The starting design is a nanobody, a single antibody domain of 115 residues, posed against a fimbrial protein from *Burkholderia pseudomallei*; the chain used here may be one domain of it. Fimbriae are hair-like surface fibres that bacteria use to attach to things. Residues are numbered sequentially along each chain as shown, not by an antibody scheme.

Target: GATAFDISVSCDEYAGNVVTSFEHGPTANENGNLDVEDPNDGQSATGVQIQLVNGDVSPIKVGDLSTMKTVPVEASTPTPIPFFARYYATGKSGAGKVRTHVTFVIQML

Starting binder: QVQLVESGGGLVQAGGSLRLSCAASGFTVSLAWMAWYRQAPGKEREWVAAIWALIDTTKYADSVKGRFTISRDNAKNTVYLQMNSLKPEDTAVYYCYVQGPDNYWGQGTQVTVSA

Predicted structure:
């Protein structure tokens, strides 16, 4: 299944479009997905990655701005930017803990 | 082509209720993130409620929590906003929104809450 989350944006004096950019960091991989942290600790899940997905269910490639959606925001009002996180199988899955992380930047357009 | 058509707005006394509808075509409601926004005269448009239809998860702005409920009917390809305990400050044009390749908005429906 998928897990919904959002990033809520409130800009004091800006009204217009914003875009979220997930940055390439230690967990980002060649598939554009996120790796499970601590893969060799004997407790972490194997054979899976975490894929980020836009609110319209289109996949995100981490580090690739062309896969992100623009969202209209209004001055001084919170606006959610929707996402999903889902498991992406890379082989035979092994049970375990799933932890990952990614940095994001909000760009005003 | 994506189209959103709102209905159900009107004049209501404070404390009353209205149900807004957003009939969608050109996409499947059950897969989409959809939201209601509103804009009062002289104010910025603000987000009100959202539904992650794929997993049936909802979220609300603080100003409407406990009073408004967003829901969907997949058979009618429609999203609803049930508005209870209405206050004069809820007076606004209400817009339906869906995220897609572009930002898609309905034409809006006026809600007026009299004191």
């Amino acid at each position: 299944g998928a897990t919904a989350f959002d990033i809520s944006v409130s800009c004091d004096e800006y009204a217009g479009n914003v875009v979220t950019s997930f940055e390439h960091g230690p967990t980002a991989n060649e598939n554009g997905n996120l790796d499970v942290e601590d893969p060799n600790d004997g407790q972490s899940a194997t054979g899976v990655q975490i894929q980020l997905v836009n609110g319209d269910v289109s996949p995100i490639k981490v580090g690739d701005l062309s896969t992100m959606k623009t969202v209209p925001v209004e001055a001084s009002t919170p606006t959610p930017i929707p996402f999903f996180a889902r498991y992406y199988a890379t082989g035979k899955s092994g049970a375990g803990k799933v932890r990952t992380h990614v940095t994001f930047v909000i760009q005003m357009l | 082509q994506v189209q959103l058509v709102e209905s159900g707005g009107g004049l209501v006394q404070a404390g009353g209720s209205l149900r807004l509808s957003c009939a969608a075509s050109g996409f499947t409601v059950s897969l989409a993130w959809m939201a209601w926004y509103r804009q009062a005269p002289g104010k910025e448009r603000e987000w009100v409620a959202a539904i992650w239809a794929l997993i049936d998860t909802t979220k609300y702005a603080d100003s409407v929590k406990g009073r408004f409920t967003i829901s969907r009917d997949n058979a009618k390809n429609t999203v609803y906003l049930q508005m209870n305990s209405l206050k004069p400050e809820d007076t606004a044009v209400y817009y339906c929104y869906v995220q897609g390749p572009d930002n898609y908005w309905g034409q809006g429906t006026q809600v007026t809450v009299s004191a």

The nanobody sits on a patch made of target strands (around T3 to S8 and T79 to F84) and neighbouring loops (around G55 to V57 and K69 to P78). From CDR1, binder W33 lies against target G55, P80 and P82. From CDR2, W52, L54 and I55 cover A4, V57, P82 and F84, while K59 pairs with the acid D6. CDR3 reaches G55, D56, K69 and P72 through Y97, Q99 and N103. The framework also takes part: R45 forms a salt bridge with E74, although E44 places a like charge nearby, and E46, W47 and W105 rest on T77, P80 and P72. Both the structures and the binding outcomes described here come from computation; nobody has measured them. The reference is the best design so far, and each mutant is compared with it.

The first mutant carries Q99->L in CDR3. In the reference, the Q99 side chain hydrogen-bonds to the backbone of target G55 and D56 and lies on K69. Predicted binding to the target, given this replacement, drops, and the reference stays as it is. The model gives no placement of L99 that can be trusted. A likely reason is that leucine cannot make glutamine's hydrogen bonds, at least in these surroundings.

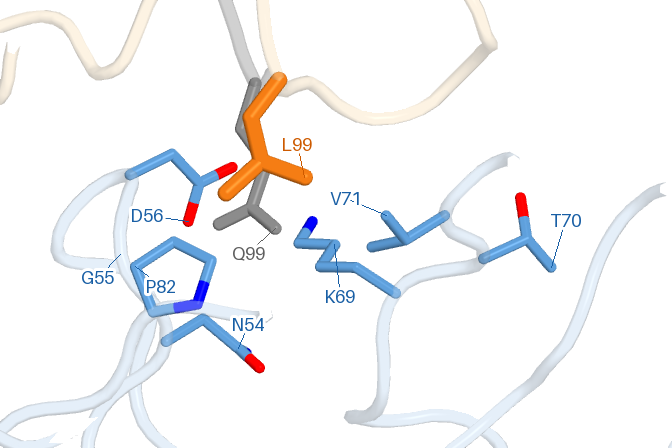
Q99->L, with the old side chain in gray, the new one in orange and target residues including G55, D56 and K69 in blue. The close-ups each come from a single predicted structure, whose polar contacts are dashed; only those that persist from model to model count as bonds in the text.

Next comes W33->L in CDR1. W33 covers target G55, P80 and P82, and its backbone hydrogen-bonds with that of G55. The W33->L mutant is predicted to engage the target far less strongly than the reference, which is kept. No reliable pose comes with it. Leucine is smaller and has no aromatic ring to lay against the glycine and prolines, which probably matters here.

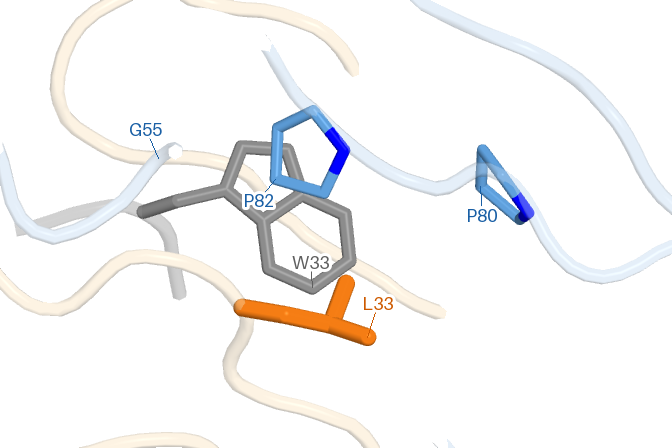
W33->L beside target residues G55, P80 and P82.

In CDR2, L54->I swaps one oily side chain for another of equal size. L54 touches target V57 and F84. For this mutant, computed binding shows a large loss relative to the reference, so leucine stays. The pose is uncertain too. Only the branching of the side chain differs, and the contacts do not show why that should cost so much.

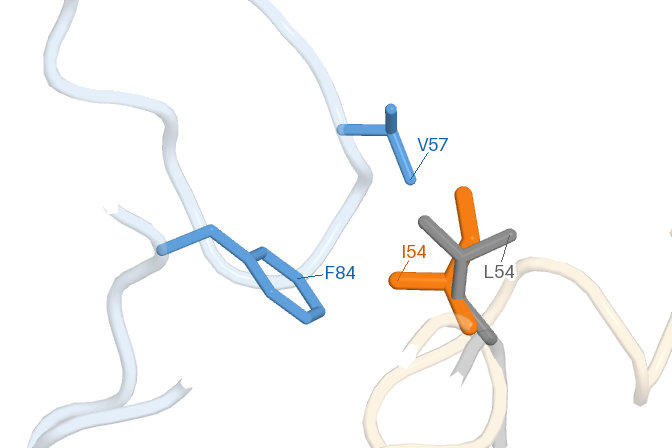
L54->I, laid onto the earlier design's pose, near target residues V57 and F84.

N103->R changes the end of CDR3, where N103 rests on target P72. Expected binding, given this replacement, drops steeply, and the reference is unchanged. The model cannot place R103 with confidence. The long, charged arginine may be too bulky for a spot that holds a compact asparagine.

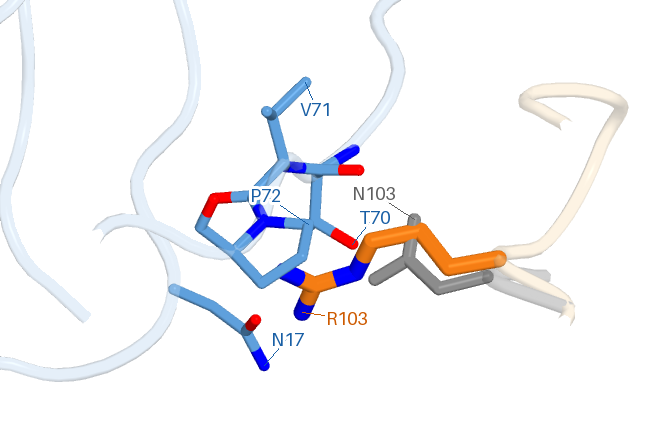
N103->R, laid onto the earlier design's pose, near target residues N17, T70, V71 and P72.

G100->S is also in CDR3. G100 has no side chain and comes only loosely near target D56 and K69. The mutant is predicted to engage the target more strongly than the reference does, and S100 is carried forward. S100 itself has only a light brush with D56. Elsewhere Y37 now rests on E74, but L54 loses F84, I55 loses A4 and Q99 loses its bond to G55. These contacts do not explain the gain.

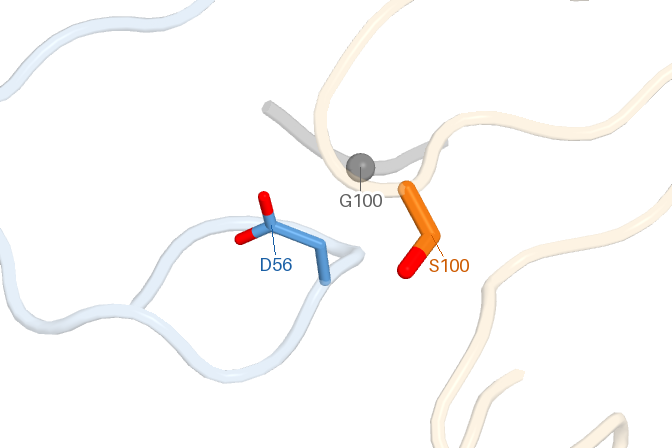
G100->S near target residue D56.

The next mutant combines W33->Y and N103->T. W33 still covers target G55, P80 and P82, while N103 lies loosely near N17, T70, V71 and P72. Modelled binding is a large loss relative to the reference, and neither replacement is kept. Neither new side chain has a dependable position. With two changes made together, the fault cannot be assigned to either.

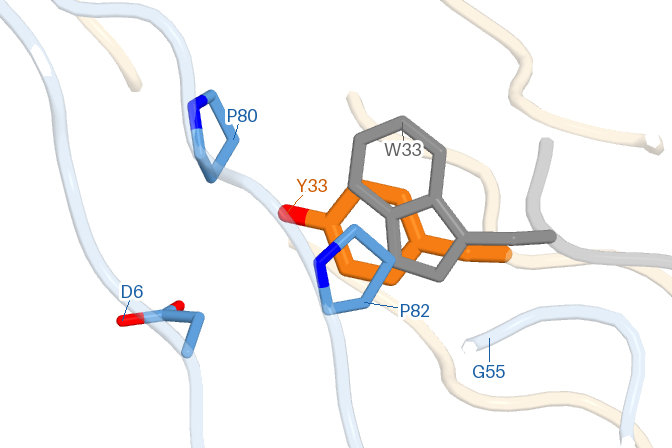
W33->Y, from the mutant that also carries N103->T, near target residues D6, G55, P80 and P82.

L31->E in CDR1 and P101->G in CDR3 are made together. L31 sits loosely near target D56 and V57, and P101 near D56 and K69. Predicted binding, given the pair, rises, and both replacements join the reference. E31 stays in the same loose position, while the backbone of G101 hydrogen-bonds to D56. That new bond may contribute, but the pair is not separated, so the credit remains shared.

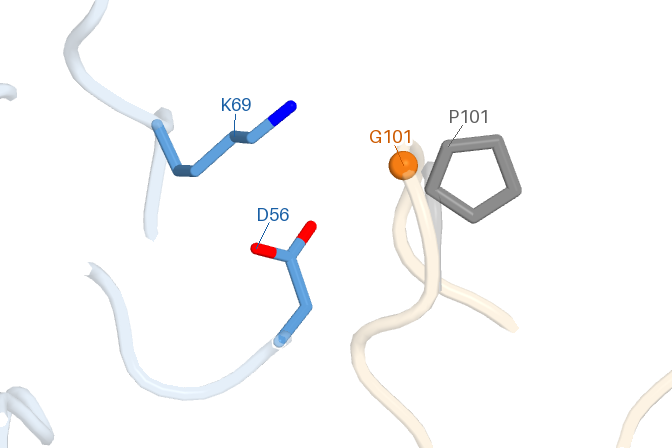
P101->G, from the mutant that also carries L31->E, near target residues D56 and K69.

Y97->L tests the CDR3 side chain that lies on target P72. The mutant is predicted to engage the target about as strongly as the reference, which keeps its tyrosine. L97 still covers P72. Y37, W47 and Q99 pick up contacts with P72, T79 and D56, while W33 gives up P80. Leucine is probably large and oily enough to do tyrosine's work against the proline.

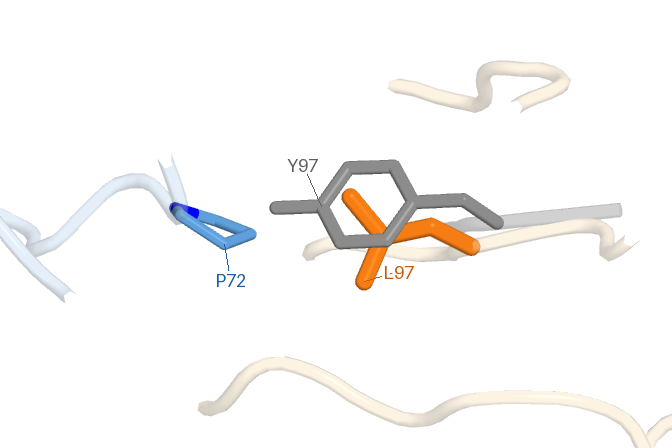
Y97->L against target residue P72.

A32->N in CDR1 and A53->M in CDR2 come as a pair. A32 is only loosely near target G55, while A53 touches F84. Computed binding is on a par with the reference, and neither replacement is adopted. N32 remains a loose neighbour of G55 and D56, and M53 holds no lasting contact. L54 regains F84, I55 reaches A2 and W33 regains its backbone bond with G55, so the small gains and losses may offset each other.

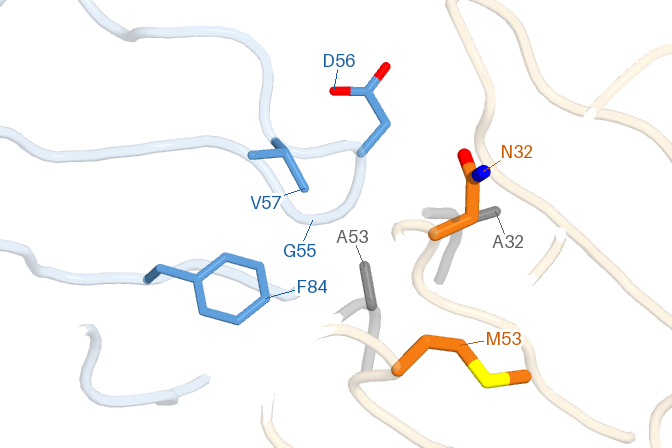
A32->N and A53->M near target residues G55, D56, V57 and F84.

Y97->S returns to the residue on target P72, this time with a small polar side chain. Expected binding, given this replacement, drops, and Y97 stays. S97 keeps no steady contact with the target. Serine is probably too small to cover the proline, which both tyrosine and leucine manage.

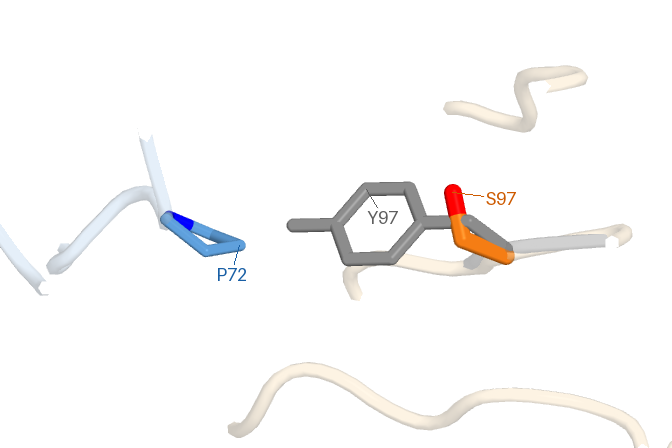
Y97->S near target residue P72.

W52->V alters the centre of CDR2. W52 covers target A4, D6, P82 and F84, and its side chain hydrogen-bonds to the backbone of F83. The mutant is predicted to engage the target far less strongly than the reference, so tryptophan stays. V52 touches only F84, and nearby T57 and K59 lose A4 and D6. Valine is much smaller and cannot make a side-chain hydrogen bond, which fits the loss.

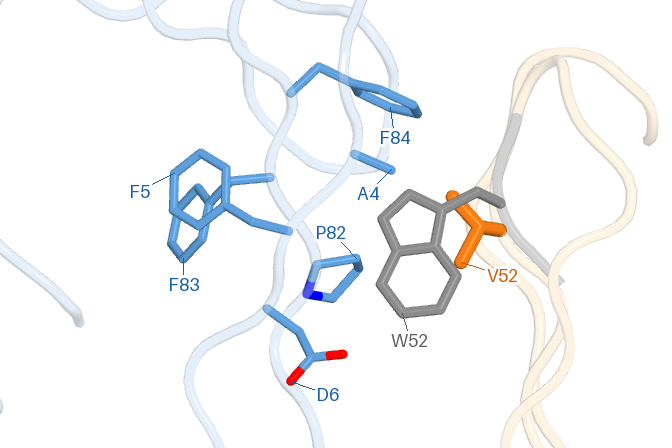
W52->V near target residues A4, F5, D6, P82, F83 and F84.

W33->V and S100->R are tried together. W33 lies on target G55, P80 and P82, and S100 is loosely near D56. Modelled binding shows a large loss relative to the reference, which carries on unchanged. The model is unsure where either new side chain goes. Losing the aromatic ring at 33 is a plausible cause, but the arginine could share the blame.

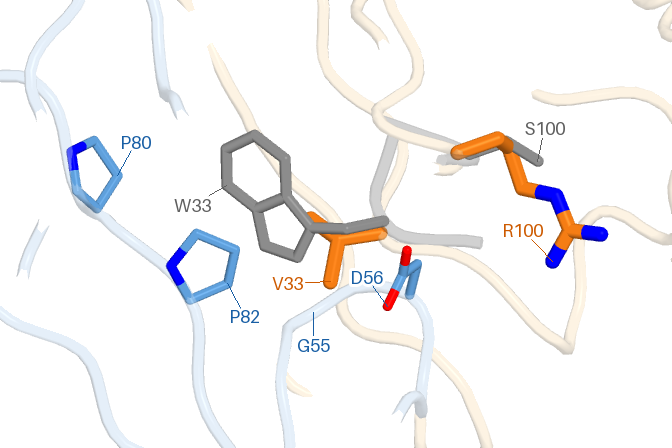
W33->V and S100->R near target residues G55, D56, P80 and P82.

W33->Y now stands alone, with N103 left as it is. The tryptophan it replaces covers target G55, P80 and P82. Predicted binding, given this replacement, rises, and Y33 enters the reference. Y33 keeps G55 and P82 but not P80. Around it, Y37 hydrogen-bonds to the backbone of P72, W47 reaches T79 and Q99 touches D56. Tyrosine keeps an aromatic ring in a smaller side chain, which may let its neighbours settle closer.

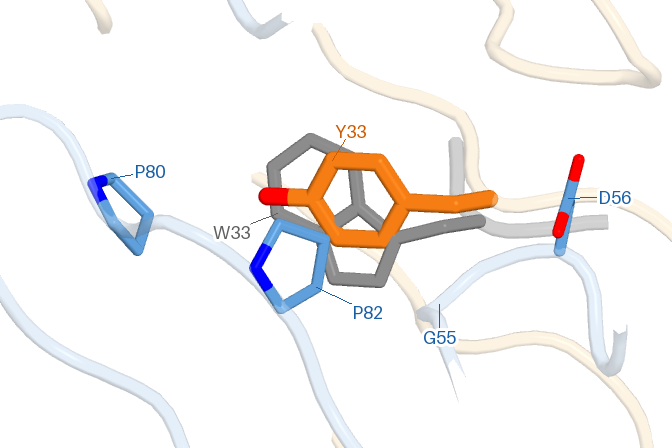
W33->Y near target residues G55, D56, P80 and P82.

W52->M and T57->W rearrange CDR2. W52 covers target A4, D6, P82 and F84 and bonds to the backbone of F83; T57 touches A4. The double mutant is predicted to engage the target less strongly than the reference, and both old residues stay. M52 keeps A4, P82 and F84 but loses D6 and the hydrogen bond. W57 touches A4 and D6, while W47 lets go of T79. The missing hydrogen bond may be part of the cost, though the two changes are not separated.

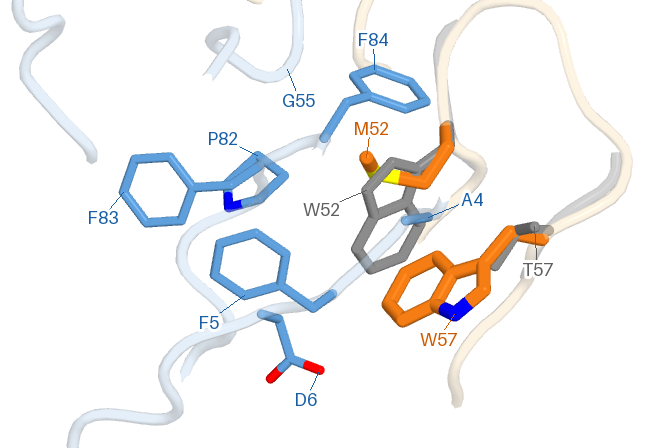
W52->M and T57->W near target residues A4, F5, D6, G55, P82, F83 and F84.

Y33->H is paired with W52->M. Y33 lies on target G55 and P82, and W52 holds A4, D6, P82, F84 and the backbone of F83. Computed binding is a large loss relative to the reference, which keeps both aromatics. H33 still touches G55 and P82, whereas M52 again lacks D6 and the bond to F83. E46 and T57 also lose T77 and A4. The weaker hold at 52 may matter, but histidine's share is unknown.

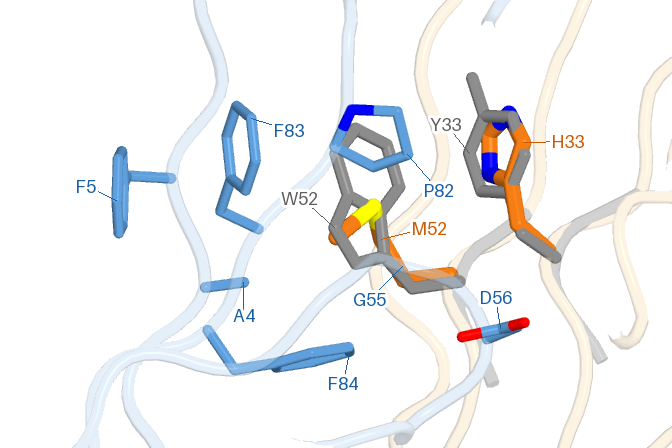
Y33->H and W52->M near target residues A4, F5, G55, D56, P82, F83 and F84.

I55->L makes a small change in CDR2, where I55 rests on target F84. Expected binding, given this replacement, stays level, and isoleucine remains in the reference. L55 also rests on F84, and W52 gains a side-chain hydrogen bond to the backbone of F5. The two side chains match in size and oiliness, which probably explains the tie.

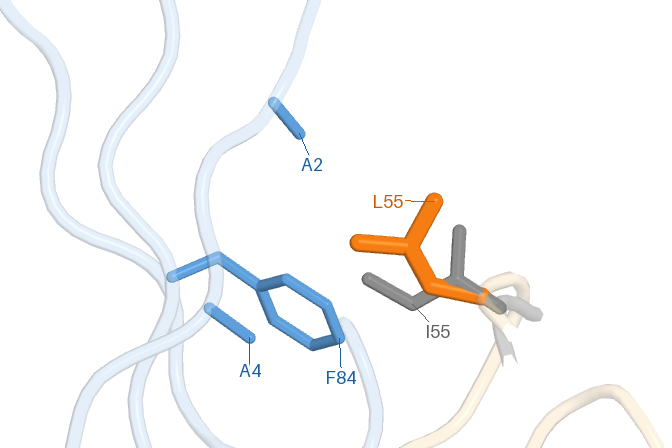
I55->L near target residues A2, A4 and F84.

A53->I and Q99->L are made together. A53 touches target F84; Q99 touches D56 and K69, and its side chain hydrogen-bonds to the backbone of T70. The double mutant is predicted to engage the target more strongly than the reference, and both replacements are carried forward. L99 lies on G55, D56 and K69, while I53 has no lasting contact. E31 now touches V57, and I55 reaches T3 and A4. Leucine's broader oily contact may help, although Q99->L loses when made alone in the starting design. Its value therefore seems to depend on its surroundings, on I53, or on both.

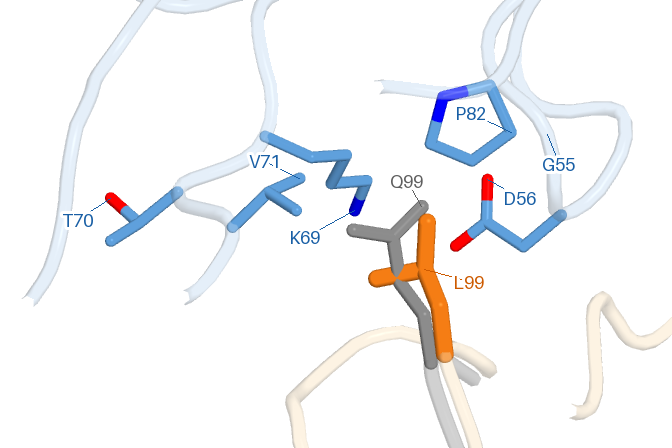
Q99->L, from the mutant that also carries A53->I, near target residues G55, D56, K69, T70, V71 and P82.

L99->Y puts an aromatic residue at the same CDR3 position, where L99 covers target G55, D56 and K69. Modelled binding is a large loss relative to the reference, and leucine stays. The whole binder shifts: Y99 touches G55 and P82, no longer D56 or K69. Y33 bonds to D6 and reaches P80 but leaves G55, while Y37 trades E74 for P78. Tyrosine is probably too large to fit here without disturbing its neighbours.

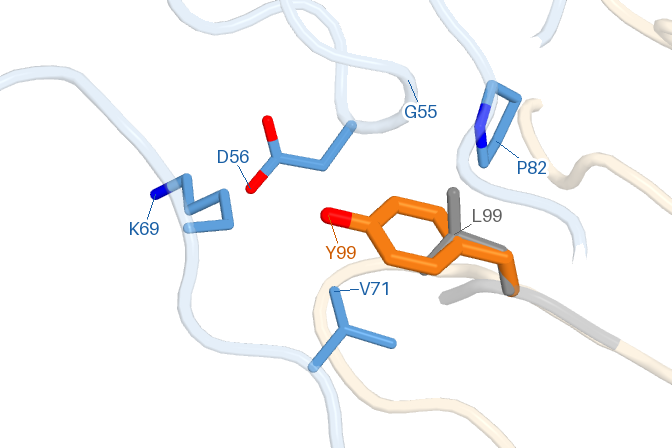
L99->Y, with the old binder laid onto the new pose, near target residues G55, D56, K69, V71 and P82.

Y33->I and K59->S are combined. Y33 covers target G55 and P82, and K59 forms a salt bridge with D6. Predicted binding, given the pair, drops sharply, and the reference keeps both residues. No trustworthy pose emerges. The pair removes an aromatic ring and a positive charge facing an acid; either loss could hurt, and the mutant does not tell them apart.

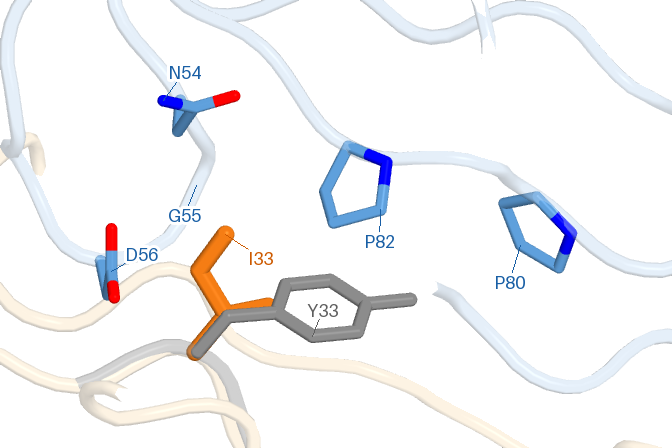
Y33->I, from the mutant that also carries K59->S, laid onto the earlier design's pose near target residues N54, G55, D56, P80 and P82.

The overall best is the design that gains A53->I and Q99->L, on top of G100->S, L31->E, P101->G and W33->Y. It is predicted to bind far better than the starting design, with a confidently modelled interface.

Final binder: QVQLVESGGGLVQAGGSLRLSCAASGFTVSEAYMAWYRQAPGKEREWVAAIWILIDTTKYADSVKGRFTISRDNAKNTVYLQMNSLKPEDTAVYYCYVLSGDNYWGQGTQVTVSA

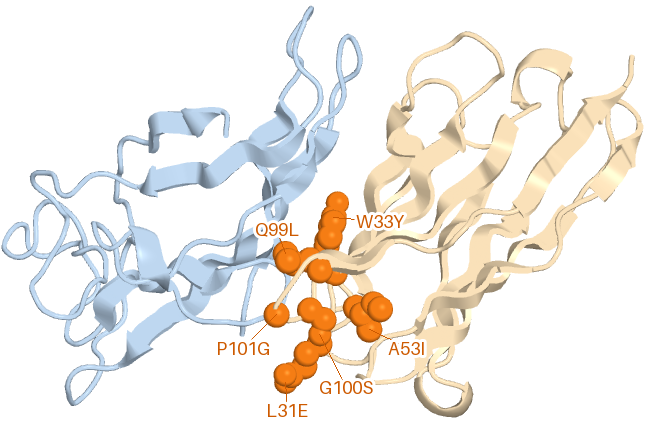
The whole final complex, with the target in pale blue, the binder in pale orange and the side chains that differ from the start as orange spheres.

Taken together, the predictions favor a binder that covers this target's strand edge and prolines with well-fitted oily and aromatic side chains, and meets its charges at a few points. Position 33 wants an aromatic ring against G55 and P82: tyrosine does better than tryptophan in the later design, leucine fails, and valine and isoleucine fail in company with other changes. Position 52 wants tryptophan, which covers A4, D6, P82 and F84 and bonds to the backbone of F83; valine is a poor substitute, and methionine appears only in losing pairs. Position 54 wants leucine rather than isoleucine, for reasons the contacts leave open, while 55 accepts either beside F84. Position 97 needs enough bulk to cover P72, so tyrosine or leucine suits it and serine does not.

Position 99 depends on context. Leucine serves well in the final design, over G55, D56 and K69, but not in the starting one, and tyrosine there displaces the binder. Serine at 100 is favored over glycine without a clear cause, and glycine at 101 comes with a backbone bond to D56, though its gain is shared with E31. Asparagine at 103 bonds to the backbone of T70 in the final design, and arginine is best avoided there. For charge, K59 faces D6 and R45 faces E74. Keeping both pairs is sensible, although K59 is tested only alongside another change and R45 not at all.